# Fitting a minibinder to an archease surface

The binder covers a patch where a helix, neighbouring strands and a tyrosine-bearing loop meet on its target, an archease domain-containing protein from Ignavibacteria. All structures and binding outcomes here come from computation, not from experiment.

Target sequence: MSWEYNFLDHTADIAVDIKADTLDELFMASAYSWRDYISDDDNSFSSEKHLLDLSENNLEVLLVSFLSELNFLYQSESWMMDKVNSLIITEKNDSWNLNAEILGQSFNRKEMNLKTEIKAITYHQMEIKEQQGRFSTRIVFDI

Starting binder, 64 residues: VDLEEVAAFAKSLSDEDVKRLYGALAEYLLAPKDDSEEERRRYDEMLYAQPVVFGEYMRRKREQ

This is the structural model for those sequences.
Amino acid sequence: MSWEYNFLDHTADIAVDIKADTLDELFMASAYSWRDYISDDDNSFSSEKHLLDLSENNLEVLLVSFLSELNFLYQSESWMMDKVNSLIITEKNDSWNLNAEILGQSFNRKEMNLKTEIKAITYHQMEIKEQQGRFSTRIVFDI
Amino acid sequence: VDLEEVAAFAKSLSDEDVKRLYGALAEYLLAPKDDSEEERRRYDEMLYAQPVVFGEYMRRKREQ
């Protein structure tokens, strides 16, 4: 196991701590923490692909952009990610790029047993750190 | 904040300006804030505006 996430005590918002061995895995774990929060359903047969190509000048902004795209597809397009099939983070000059293939499925919002909605992915307390070859951050979801 | 007005404003912008607006919102939201009620209200307004602006940016990107 090369990554993990842990939800913290409930408040008005939801916080999760992410730890991973690589940046790729930090972003993957972040996506799975989001997915775990929004739904308990296991859609292991999800086969619809979305390709993501994101660029930002800052890693934290890139992470928020990535999770915001997942949340947008869920909230506005009724499409829920279930799996990160591949994800690569690269750094070139002063830019950070994410290329990912995510798998999921369209859903009927009235037929889904959904836990809650995330209003926004926040920057609150987010700081991507590398210590002793591992990466970590906190993510606060505004609910 | 009126999210419909934010959406209309974002749709009126050039592709370049939509990206710049998203970047400016991100810079604001990432910067340290004090604990005043006014700053918290402003933060929340920008926080909820950002996904609307980002959604427009990504919609245009998908059309390319």

Each design makes changes to the running best, initially the starting binder. Residues belong to the binder unless marked as the target's.

## Around the target's tyrosine loop

Design 1. What do L29E and L30M do?

Prediction: The pair is predicted to be deleterious. Both leucines rest against target Y123, whereas the variant has no reliable placement. A charged glutamate may suit that aromatic ring poorly, though its effect cannot be separated from the methionine's.

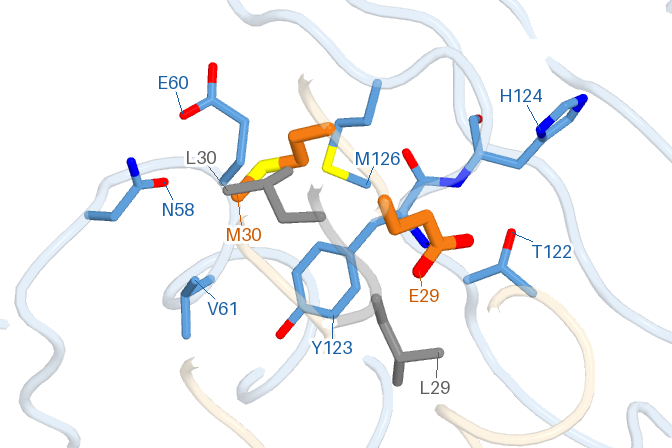
L29E and L30M near target V61 and Y123, with old side chains gray, new ones orange and target residues blue. Here and below, any dashes link polar atoms that lie close in one sampled model; the text goes by what most predictions agree on, which may be fewer bonds.

Design 2. How do Y22L, A26R, L29Y and R62L fare?

Prediction: A deleterious effect is expected. Originally Y22 hydrogen-bonds to target S65, A26 and L29 touch target V61 and Y123 respectively, and R62 forms a salt bridge with target E69. The new pose is uncertain, but leucine side chains can supply neither polar interaction.

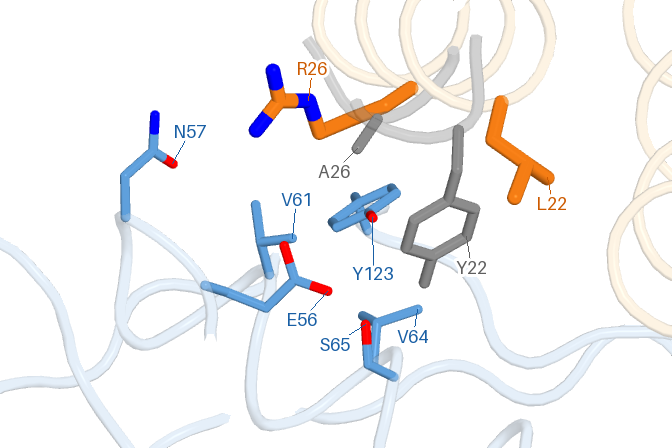
A26R and Y22L near target V61, S65 and Y123.

Design 3. What follows from G23T, Y48R, Q50R and G55N?

Prediction: These changes are computed to be deleterious, leaving the binding mode unresolved. The glycines make little or no contact, so disturbing the hydrogen bonds from Y48 to target D142 and Q50 to target Y123 is a plausible cause.

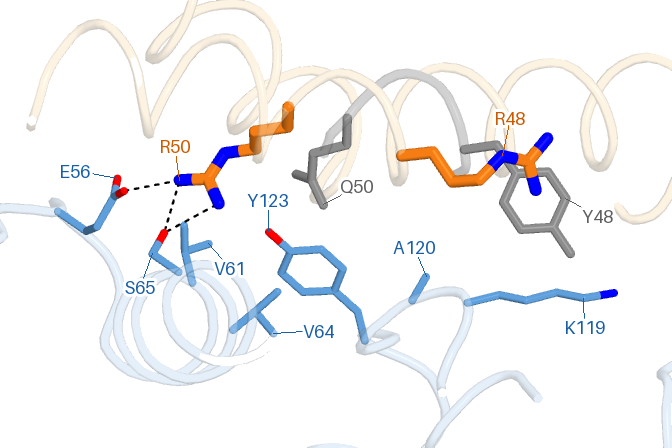
Q50R and Y48R near target K119, A120 and Y123.

## Along the target's helix

Design 4. What happens with P51Q and M58V?

Prediction: Together they are predicted to be strongly beneficial, and both enter the running best. In the binder's third helix, P51 only grazes target K119, while Q51 sits against target A120. V58 keeps methionine's contact with target E69 and exchanges target L54 for F72.

Elsewhere, K19 gains a salt bridge to target E56, and K19 and Y43 hydrogen-bond to the backbones of target S55 and Y123 respectively. Lost are the packing of L47 against target D142 and Y48 against target K119, and K61's bond to the backbone of target D53. Removing a helical proline and shortening residue 58 may let the binder settle differently, but neither change is tested alone.

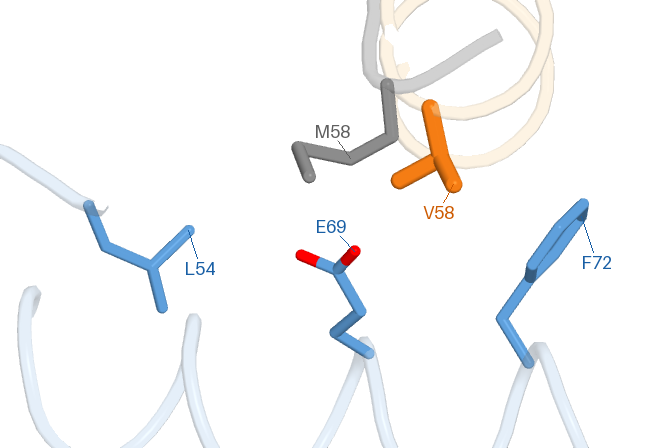
M58V beside target L54, E69 and F72.

Design 5. What is the effect of P32F and G55N?

Prediction: The result is modelled as neutral, and neither is kept. Loop position 32 stays out of steady contact, while N55 leans on target F72, which glycine only brushes. R40 also gains a salt bridge to target D13, and Y43 reaches target T122. Added contacts need not improve a design.

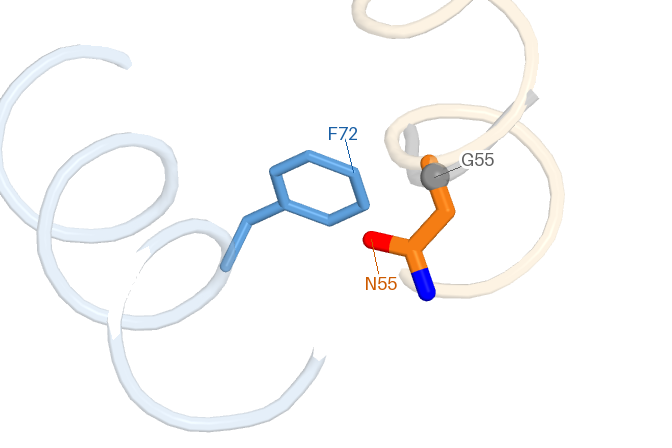
G55N beside target F72.

## The target's strands and adjoining loop

Design 6. How does the binder respond to Y22R, Y48P, Q50R and R62K?

Prediction: The set is predicted to be strongly deleterious, with no dependable pose. The replaced residues hydrogen-bond to target S65, D142, Y123 and H50 respectively. All those bonds are at risk, and proline may also distort the third helix.

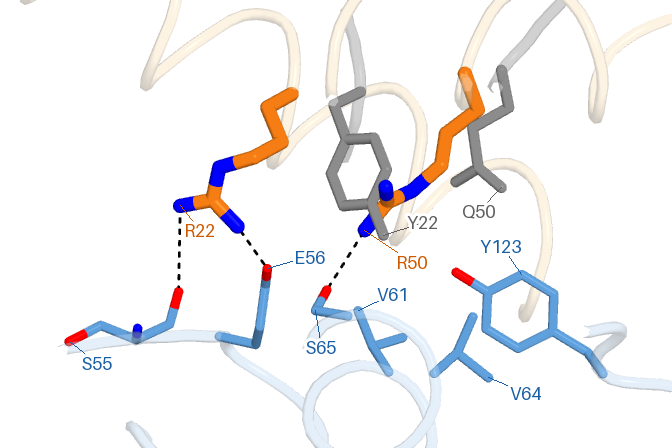
Y22R and Q50R near target S65 and Y123.

Design 7. What comes of K19Y, Y22Q, L47M and Q51R?

Prediction: A strongly deleterious outcome is computed. Beforehand, K19 engages target S55 and E56, Y22 bonds to target S65, and L47 and Q51 meet target A120. The new contacts cannot be assigned, but tyrosine lacks the charge for K19's salt bridge.

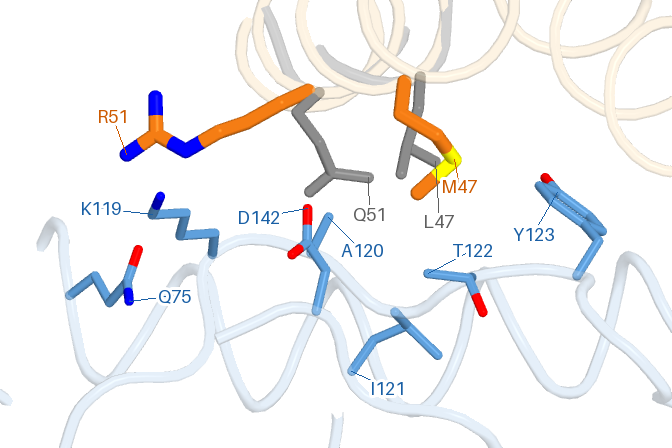
Q51R and L47M, overlaid on the earlier pose, near target A120 and T122.

Design 8. Where do L30K, Y43F, L47T and R62K lead?

Prediction: They are expected to be strongly deleterious, and the binder's position becomes unclear. Phenylalanine lacks the hydroxyl that probably links Y43 to the backbone of target Y123. Polar replacements may also weaken the packing of L30 against target V61 and Y123, and of L47 against target A120 and T122.

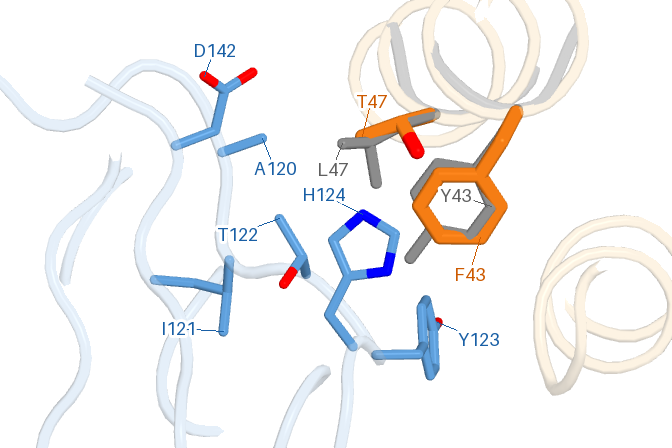
L47T and Y43F, overlaid on the earlier pose, near target T122, Y123 and H124.

Design 9. What do Q50K and Q51R bring?

Prediction: This pair is predicted to be strongly deleterious. Q50 bonds to target Y123 and Q51 touches target A120, but the variant finds no convincing fit. Long, positive side chains may be hard to accommodate near target K119.

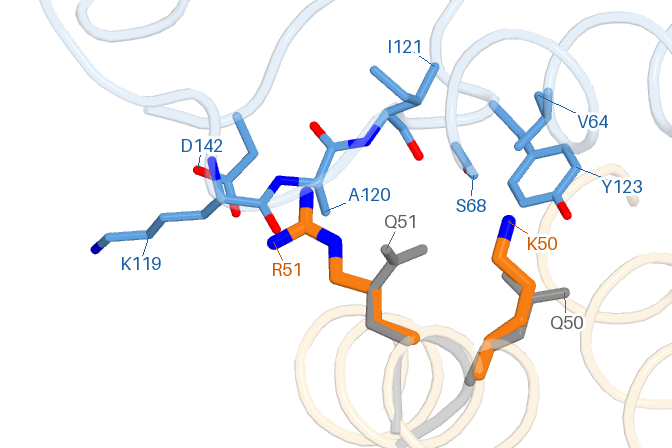
Q51R and Q50K, overlaid on the earlier pose, near target K119, A120 and Y123.

Design 10. How do L47M and R59M compare with the running best?

Prediction: Their computed effect is strongly deleterious. M47 retains leucine's contacts with target A120 and T122 and adds target D142, while M59 touches target F72 as arginine does. The contacts do not explain this result.

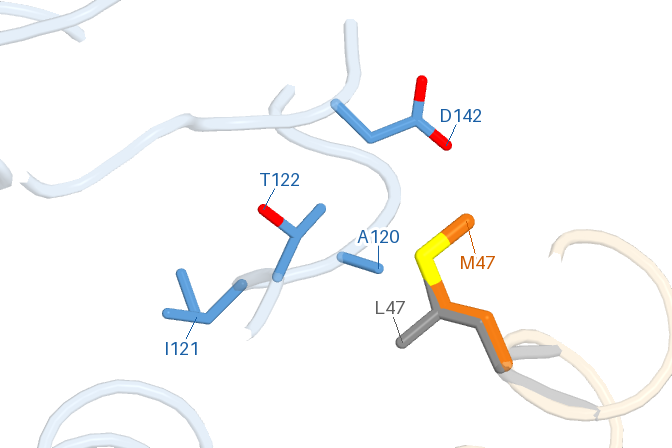
L47M beside target A120, T122 and D142.

## The binder's third helix and outlying positions

Design 11. What results from F9Y, D34E, Q51V and G55N?

Prediction: The combination is predicted to be beneficial, and all four join the running best. Positions 9 and 34 make no lasting target contact. V51 preserves the contact with target A120 and N55 meets target F72, while A26 loses touch with target Y123. Valine plausibly suits the small, nonpolar alanine, and G55N is part of neutral design 5, but no single change can be credited.

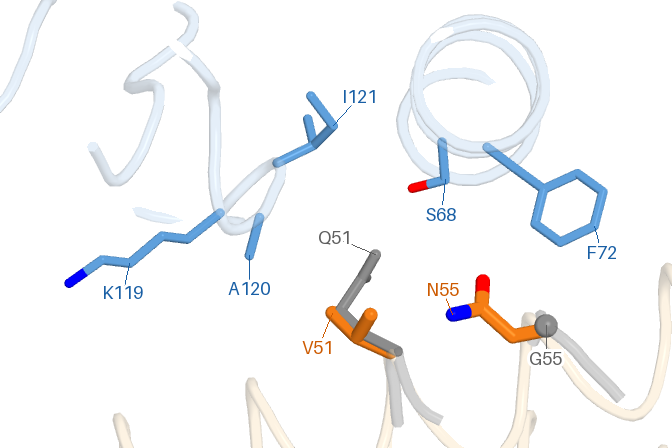
Q51V and G55N near target F72 and A120.

Design 12. What about Y28W and E39G?

Prediction: These are expected to be neutral, and the running best stays. Neither position steadily touches the target before or after, which probably explains the tolerance.

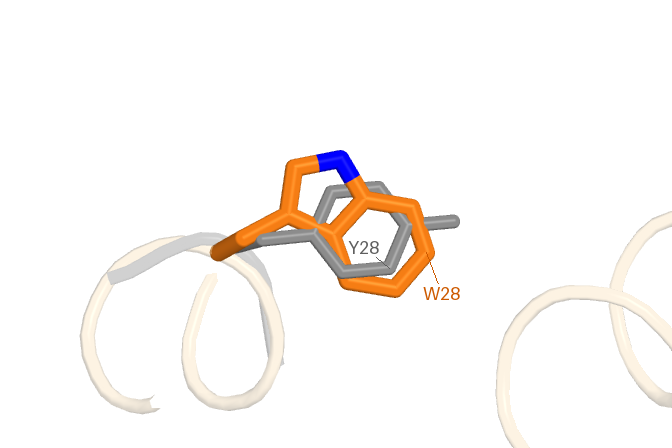
Y28W, with no target residue close enough to draw.

Design 13. How do L47I and N55R affect the interface?

Prediction: They are modelled as strongly deleterious. L47 lies against target A120 and T122, and N55 against target F72, but the variant has no trustworthy placement. Isoleucine's branching near the backbone, or arginine's length and charge, could spoil the fit.

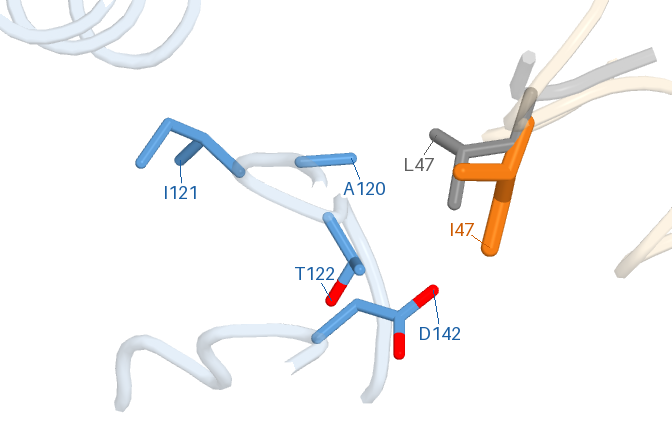
L47I near target A120, T122 and D142.

## Across the target's helix and loop

Design 14. What happens with Y43R, Y48F, V58I and R62W?

Prediction: A strongly deleterious effect is predicted, with the pose undetermined. The changes threaten Y43's bond to the backbone of target Y123, Y48's bond to target D142 and R62's salt bridge, now with target E77. Isoleucine also adds bulk where V58 meets target E69 and F72.

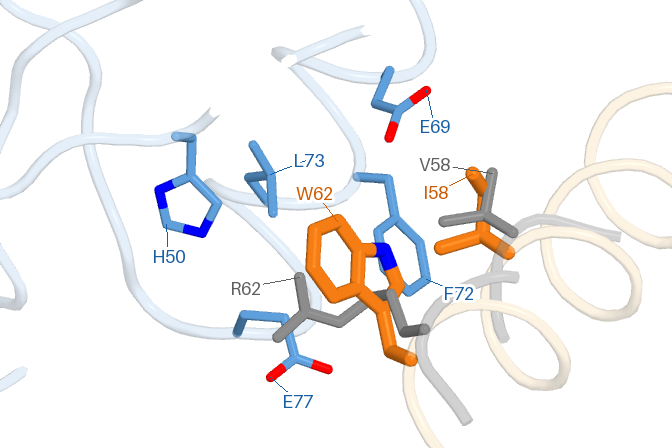
R62W and V58I, overlaid on the earlier pose, near target E69, F72 and E77.

Design 15. What follows from Y48R, Q50Y, V51E and F54R?

Prediction: The set is computed to be strongly deleterious. R48 loses tyrosine's contacts with target K119 and D142, Y22 shifts from target S65 to E56, and V58 leaves target E69 and F72. Yet Y50 still bonds to target Y123, E51 bonds to target S68, and R54 adds hydrogen bonding to target S65 and a salt bridge to target E69. These polar links may not repay the lost packing and the cost of stripping water from charges.

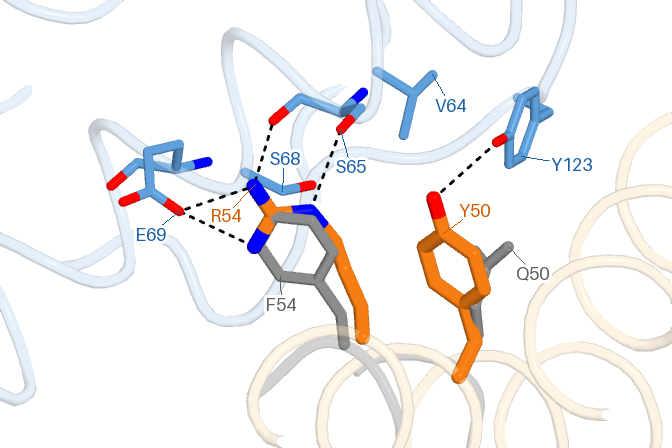
F54R and Q50Y near target S65, E69 and Y123.

Design 16. How do Q50E and F54E fare?

Prediction: This pairing is expected to be strongly deleterious. E50 keeps the hydrogen bond to target Y123 but loses the packing. Where F54 spans target S65, S68 and E69, E54 touches and bonds to S68 alone. Y43 gains a bond to the backbone of target H124, but K61 loses its salt bridge to target E69. Reduced coverage and repulsion from that glutamate are plausible causes.

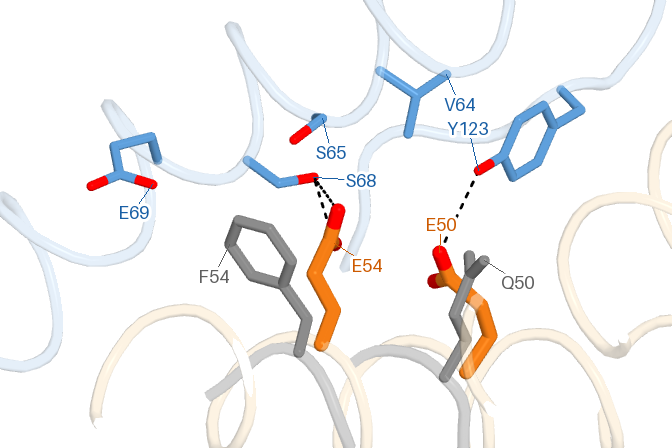
F54E and Q50E near target S68, E69 and Y123.

Design 17. What do V51R and N55R do?

Prediction: The modelled outcome is strongly deleterious. Compact side chains against target A120 and F72 give way to arginines, and no clear bound arrangement emerges. Crowding or excess positive charge may be responsible.

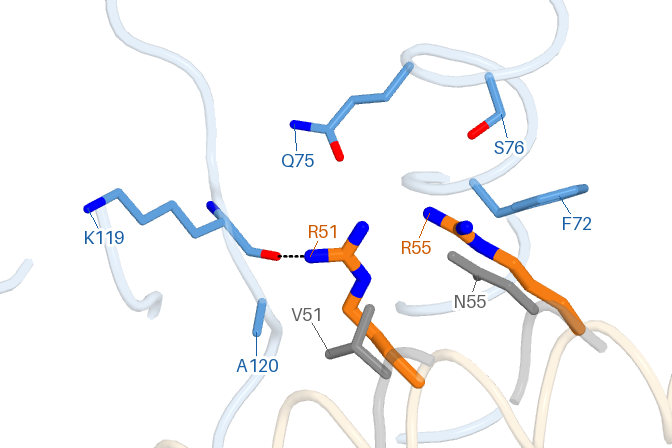
V51R and N55R near target F72, K119 and A120.

Design 18. What is the effect of Y43N and V58F?

Prediction: They are predicted to be strongly deleterious. N43 loses tyrosine's hold on target Y123 and H124. F58 keeps target E69 and F72 and adds L73, while K61 trades its salt bridge with target E69 for a bond to the backbone of target D53. The lost loop contacts or the bulkier ring could account for the decline.

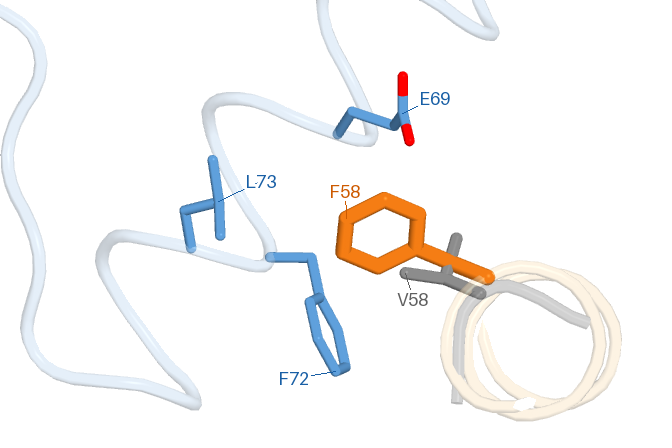
V58F beside target E69, F72 and L73.

## The whole interface

Design 11 is the overall best, predicted to be far better than the start. It carries F9Y, D34E, P51V (by way of glutamine), G55N and M58V.

Final sequence: VDLEEVAAYAKSLSDEDVKRLYGALAEYLLAPKEDSEEERRRYDEMLYAQVVVFNEYVRRKREQ

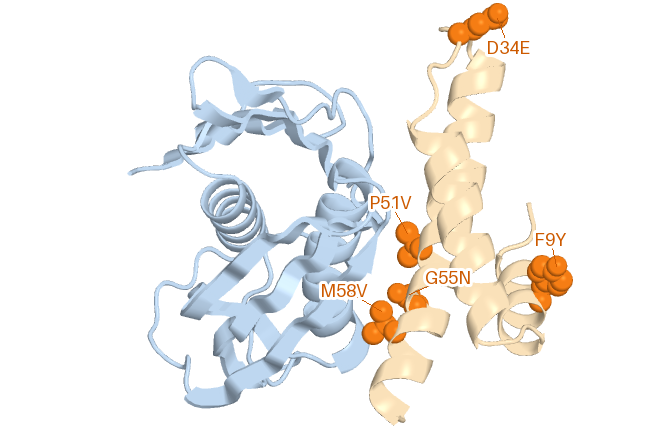
The final complex, with the target pale blue, the binder pale orange and side chains that differ from the start as orange spheres.

The predictions favor a third helix with closely fitting, uncharged side chains in its middle: L47 and V51 against target A120, aromatic F54 across target S65, S68 and E69, and compact N55 and V58 against target F72. Around them, Y43 and Q50 hydrogen-bond to target Y123, and Y48 to target D142. The second helix supplies Y22's bond to target S65 and nonpolar A26, L29 and L30 for target V61 and Y123. Positive K19, K61 and R62 pair with target E56, E69 and E77 respectively.

The predictions disfavor charges at positions 50, 51 and 54, arginine at 55, and replacing L47 or the interface tyrosines. Because the changes come in groups, these preferences are inferences about each position.